An arginine on one helix of this target, a DUF3572 domain-containing protein from Methylocapsa, offered a binder two things at once: a charged tip to pair with and a long aliphatic stem to lean against. Around it lay a mostly helical site of small, hydrophobic and acidic residues.

Target sequence: MENGSSPISRSKSSPLTKEAAESIAIDVLTFIGAERVRLERFMTLSGLTPEGLRAAAEESGFLAAVLDHLAADEPMLLAFAANGGHDPSIVARARERLAPTTDDR

Starting nanobody: QVQLVESGGGLVQPGGSLRLSCAASGFTFSDAMVNWYRQVPGQGLEWVTSINFVDRPLYADSVKGRFTVSRDNPKSTVSLQMNSLKPEDTGVYYCMALVFGDFISIHWGQGTQVTVSS

Every structure here, and every gain, loss or tie in binding, was computed rather than measured. Residues are numbered sequentially along each chain, not by an antibody scheme. Each design was built on the best so far, called the baseline, and compared with it.

## Design 1: V54L

V54L lengthened the binder's Val54, a CDR2 residue with no consistent target contact. The predicted outcome was a strongly destabilized complex. The variant could not be placed reliably on the target, so contacts offer no explanation.

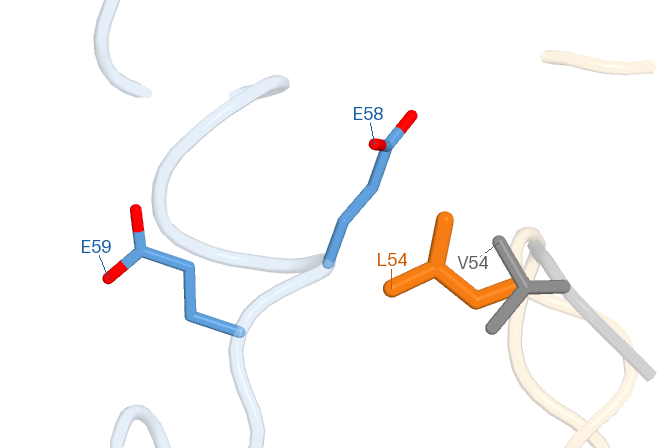
V54L laid onto the baseline pose near target Glu58 and Glu59, with the old side chain gray, the new one orange and target residues blue. Each close-up shows one of several predicted models, with close polar atoms joined by dashes; the text follows the consensus of the predictions, so the two can differ.

## Design 2: N35F+R56Y

N35F+R56Y replaced Asn35 in CDR1, which grazed target Ile26, and Arg56 in CDR2, which hydrogen-bonded to the backbone of target Glu58. The variant was predicted to bind far worse, and no convincing binding mode emerged. Crowding by the new phenylalanine or loss of the hydrogen bond could have been responsible.

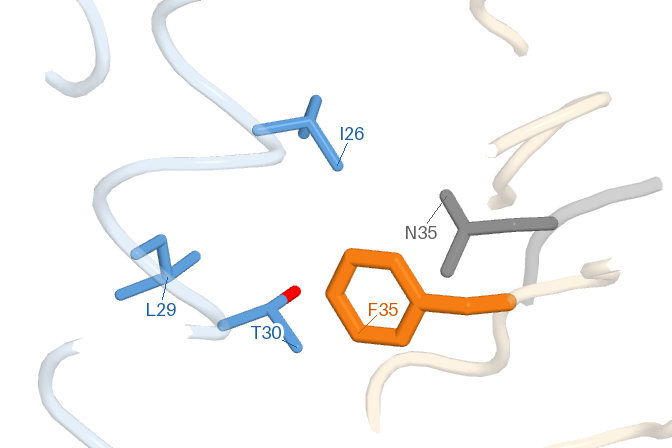
N35F beside target Ile26, Leu29 and Thr30.

## Design 3: Y59E

Y59E put an acid in place of CDR2's Tyr59, which only brushed target Glu19. Here the substitution kept predicted binding about steady and was not adopted. The glutamate stayed just as marginal, which probably explains the tolerance, although some packing shifted elsewhere.

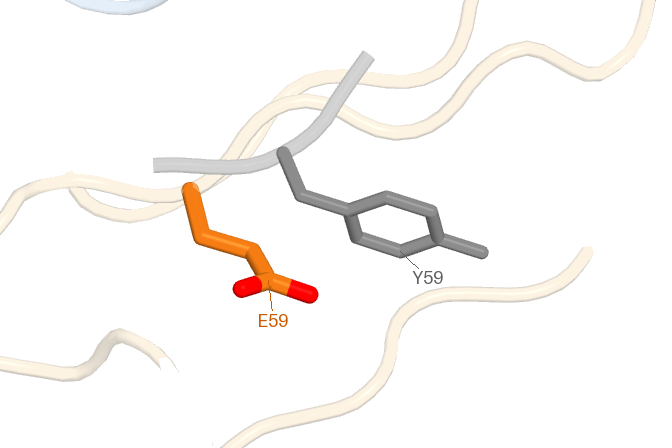
Y59E, with no target residue close enough to draw.

## Design 4: D31M+I104L

D31M+I104L changed Asp31 in CDR1, which formed a salt bridge with the target's Arg54, and Ile104 in CDR3, which rested on target Gly33 and Leu39. The pair greatly destabilized the modelled complex, leaving no dependable pose. Losing the arginine's charge partner is a plausible cause, though neither substitution was tested alone.

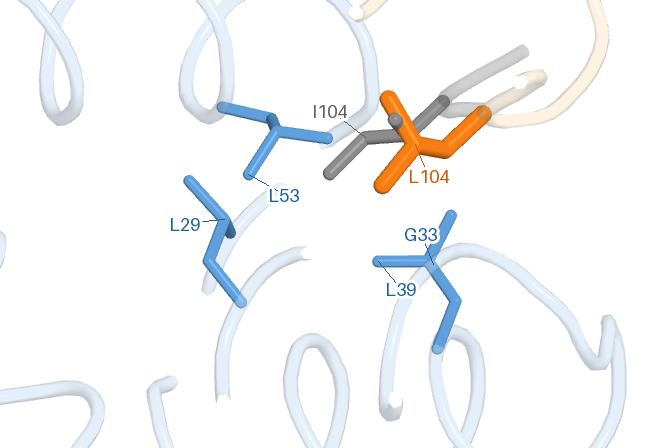
I104L laid onto the baseline pose among target Leu29, Gly33, Leu39 and Leu53.

## Design 5: L98I

L98I moved the side-chain branch of CDR3's Leu98, which lay against target Leu29 and Thr30. The variant was expected to bind worse. Isoleucine kept the Leu29 contact but lost Thr30, while binder Met33 picked up target Ile26. Branching nearer the backbone apparently fitted this helix surface less well.

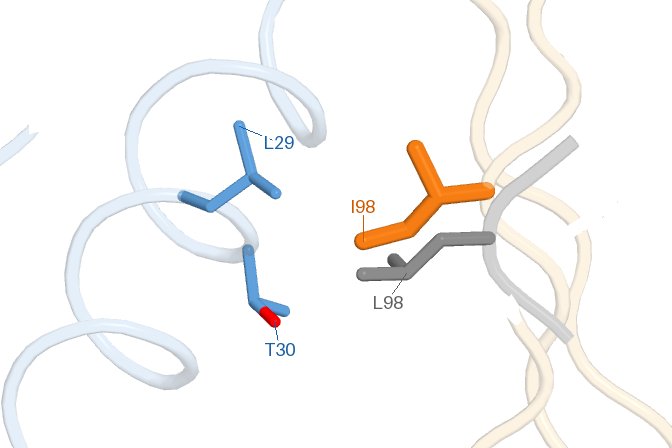
L98I against target Leu29 and Thr30.

## Design 6: F103Y

F103Y added a hydroxyl to Phe103 in CDR3, which lightly touched target Arg36 and Leu39. Computed binding held about level, and the baseline stayed. Tyrosine settled more firmly against both residues, a reminder that closer contact need not bring a benefit.

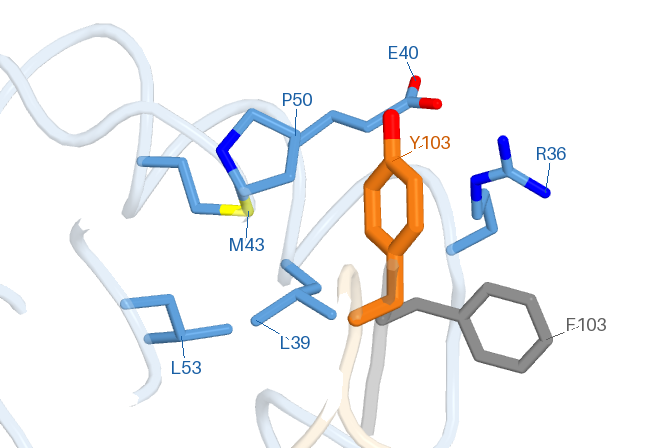
F103Y with surrounding target residues, including Arg36, Leu39 and Glu40.

## Design 7: F103T

F103T swapped the same ring, at the edge of target Arg36 and Leu39, for a small polar side chain. The predicted result was a much less stable complex, with no well-defined placement. Since tyrosine was tolerated, the ring may have supported CDR3's shape or sheltered nearby hydrophobic surface.

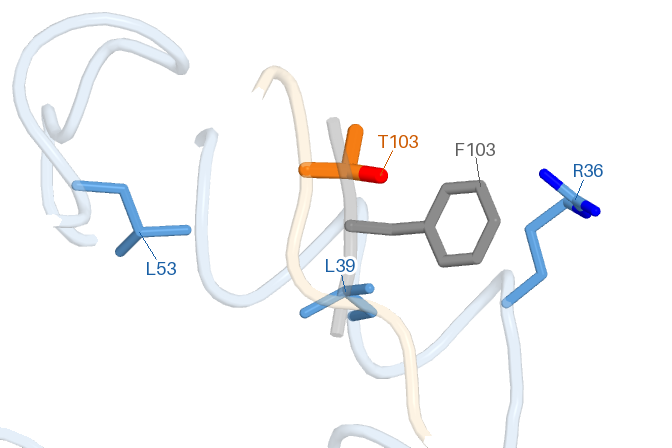
F103T near target Arg36, Leu39 and Leu53.

## Design 8: M96S

M96S shortened Met96 at the base of CDR3, where it skimmed target Thr30. The variant bound far worse in the prediction and found no reliable orientation. So light a contact hardly explains this; the methionine may have braced the binder's own surface.

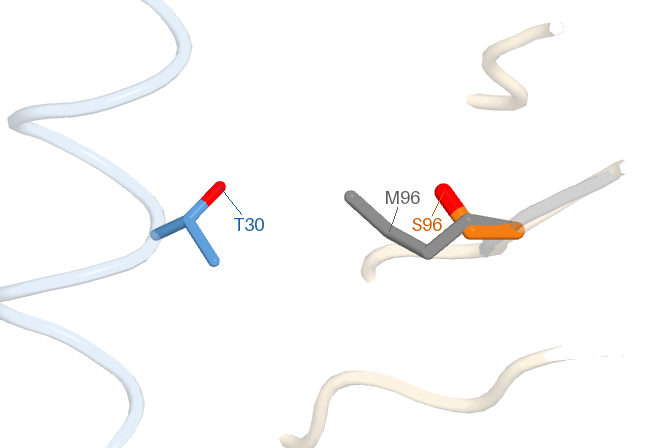
M96S laid onto the baseline pose beside target Thr30.

## Design 9: P57T

P57T replaced Pro57 in CDR2, which made no lasting contact with the target. Here the substitution raised predicted binding, and the design became the baseline.

Threonine made no lasting contact either. Elsewhere, binder Phe103 gained target Leu39 and Glu40, while binder Trp47 and Phe100 lost target Ile26 and Phe62, respectively. The benefit was presumably indirect, perhaps from releasing proline's constraint on the backbone.

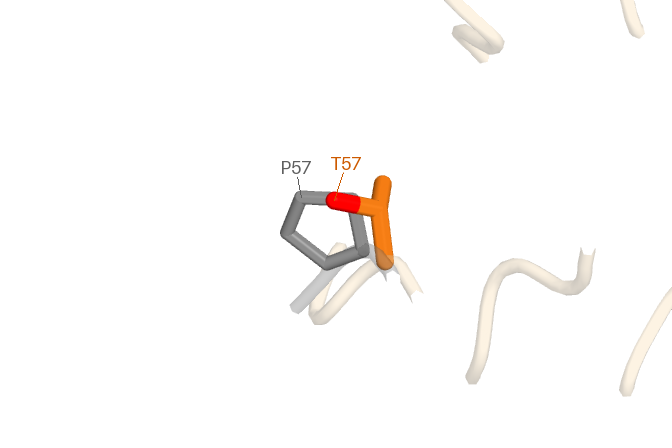
P57T, with no target residue near enough to show.

## Design 10: F53L

F53L trimmed CDR2's Phe53, which lay across target Arg54, Ala57 and Glu58. It stabilized the modelled complex and joined P57T in the baseline.

Leucine kept Arg54 and Glu58. Binder Asp31 now nestled against that arginine, although binder Ser30 lost its backbone hydrogen bond to it, and binder Trp47 and Phe100 recovered their lost contacts. A smaller hydrophobic residue may have let the whole face seat better.

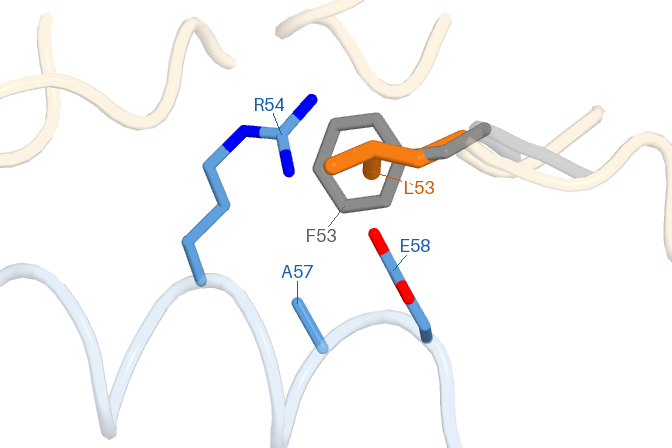
F53L against target Arg54, Ala57 and Glu58.

## Design 11: I106Y

I106Y enlarged Ile106 in CDR3, which covered target Thr30, Gly33 and Ala34. The variant was predicted to bind much worse. Tyrosine retained Gly33 and Ala34 but lost Thr30, and binder Phe103 parted from target Arg36. Such small target residues let a binder approach the helix closely, probably leaving little room for a ring.

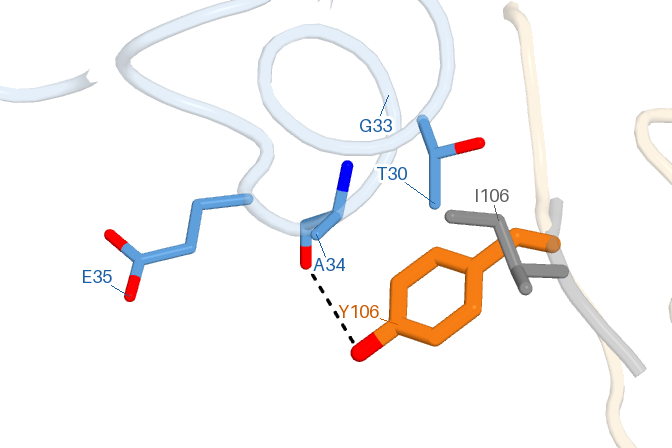
I106Y beside target Thr30, Gly33, Ala34 and Glu35.

## Design 12: Y59M

Y59M put methionine at the binder's Tyr59, still scarcely in reach of target Glu19. Predicted binding remained about the same, and the substitution was not kept. Methionine made equally faint contact, suggesting again that this side chain mattered little.

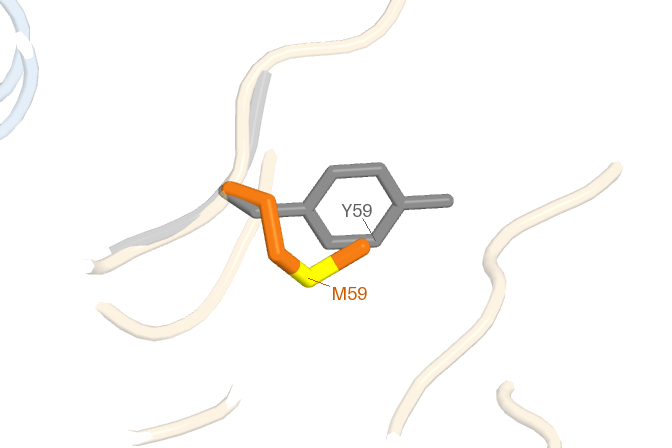
Y59M, with no target residue within drawing range.

## Design 13: L53W+F103Y

L53W+F103Y altered binder Leu53, which touched target Arg54 and Glu58, and binder Phe103, by now resting on target Arg36 and Leu39. The computed outcome was a severely destabilized complex.

Tryptophan added target Ala57 and a hydrogen bond to Glu58, but tyrosine held only Leu39, and binder Trp47 lost target Ile26. Because F103Y alone had been neutral on an earlier baseline, tryptophan's bulk is the likelier cause, though it was not isolated.

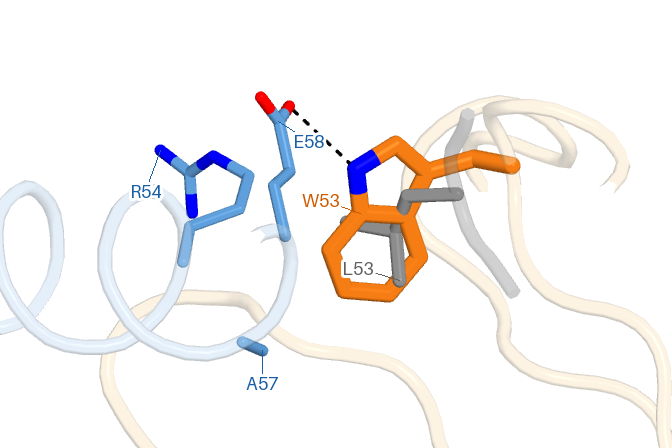
L53W against target Arg54, Ala57 and Glu58.

## Design 14: I104L+I106V

I104L+I106V reshaped two CDR3 residues: Ile104, then touching target Gly33, Leu39 and Leu53, and Ile106, touching target Thr30, Gly33 and Ala34. Together they raised predicted binding, and both entered the baseline.

Leu104 exchanged target Leu53 for Leu29, Val106 gave up Ala34, and the binder's own Leu53 reached target Ala57. The pair may have fitted more snugly around the glycine, but neither substitution can take the credit alone.

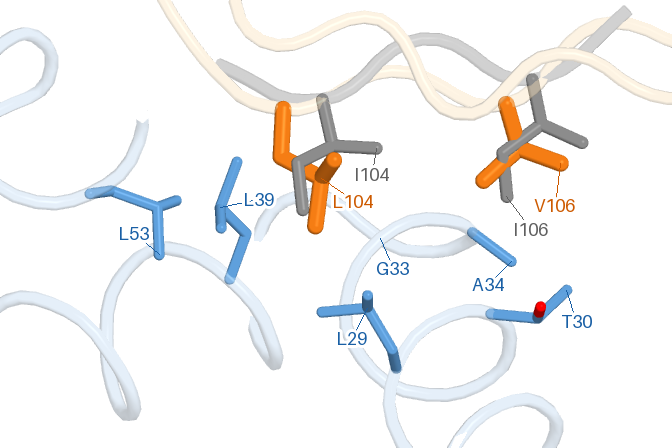
I104L+I106V with target Leu29, Thr30, Gly33, Ala34, Leu39 and Leu53.

## Design 15: L53F+G101E

L53F+G101E restored phenylalanine at binder Leu53, now against target Ala57 and Glu58, and added a charge at CDR3's Gly101, which grazed target Pro50. The variant was expected to bind far worse.

Phenylalanine kept both partners, while the glutamate found no steady one. Despite some new CDR3 contacts, binder Asp31 stopped packing against target Arg54, and target Glu58 lost its contact with binder Val54 and its hydrogen bond from Arg56. Renewed bulk, lost glycine flexibility or both could have contributed.

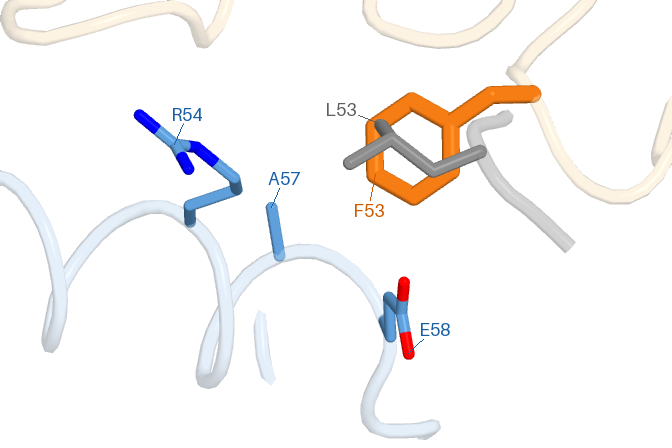
L53F beside target Arg54, Ala57 and Glu58.

## Design 16: F100H+V106T

F100H+V106T made two CDR3 residues more polar: Phe100, seated among target Leu53, Arg54, Ala57 and Phe62, and Val106, on target Thr30 and Gly33. Here predicted binding fell sharply, and no trustworthy arrangement remained. Burying polar groups against largely nonpolar surface was a likely cost at either position.

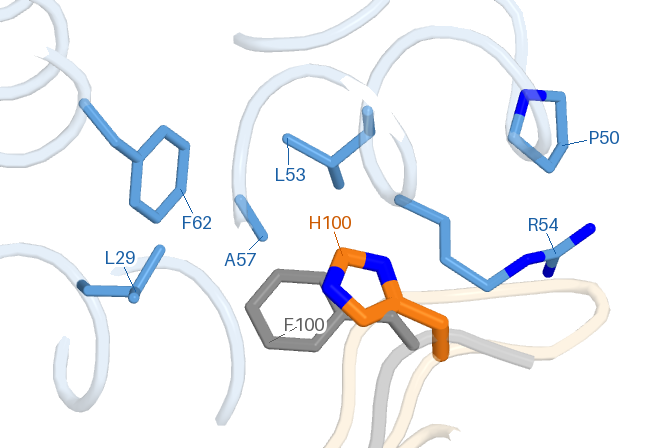
F100H laid onto the baseline pose among target residues including Leu53, Arg54, Ala57 and Phe62.

## What this target wants

The best was design 14, carrying F53L+P57T+I104L+I106V. It had a confidently modelled interface and was predicted to bind far better than the starting nanobody.

Final sequence: QVQLVESGGGLVQPGGSLRLSCAASGFTFSDAMVNWYRQVPGQGLEWVTSINLVDRTLYADSVKGRFTVSRDNPKSTVSLQMNSLKPEDTGVYYCMALVFGDFLSVHWGQGTQVTVSS

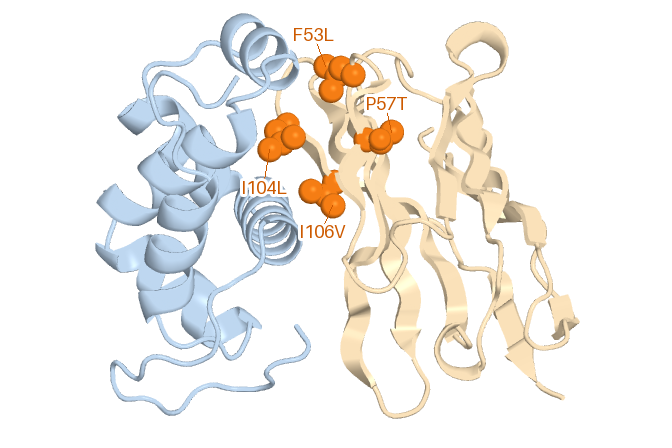
The final complex, with the target pale blue, the binder pale orange and side chains that differ from the start as orange spheres.

The predictions favored a hydrophobic CDR3 with closely matched shapes: Phe100 in the patch around target Leu53 and Phe62, Leu98 on target Leu29, and the aliphatic pair Leu104 and Val106 around target Gly33. They also favored keeping binder Met96 and an aromatic ring at 103. In CDR2, leucine was preferred to phenylalanine at 53, threonine to proline at 57 and valine to leucine at 54, while 59 tolerated both replacements tried.

Around that core, the favored design kept Asp31 beside target Arg54 and Arg56 bonded to the backbone of target Glu58. Its framework contacts, never varied, included hydrogen bonds from Tyr37 to target Asp27 and from Asp61 to target Thr17, Trp47 against target Ser23 and Ile26, and a salt bridge from Lys64 to target Glu19.

The predictions argued against bulky rings at binder positions 53 and 106, against small polar residues at 96 and 103, and against making 100 and 106 more polar together. They also warned against treating light contact as freedom to change, since several of the largest losses came at residues that hardly met the target.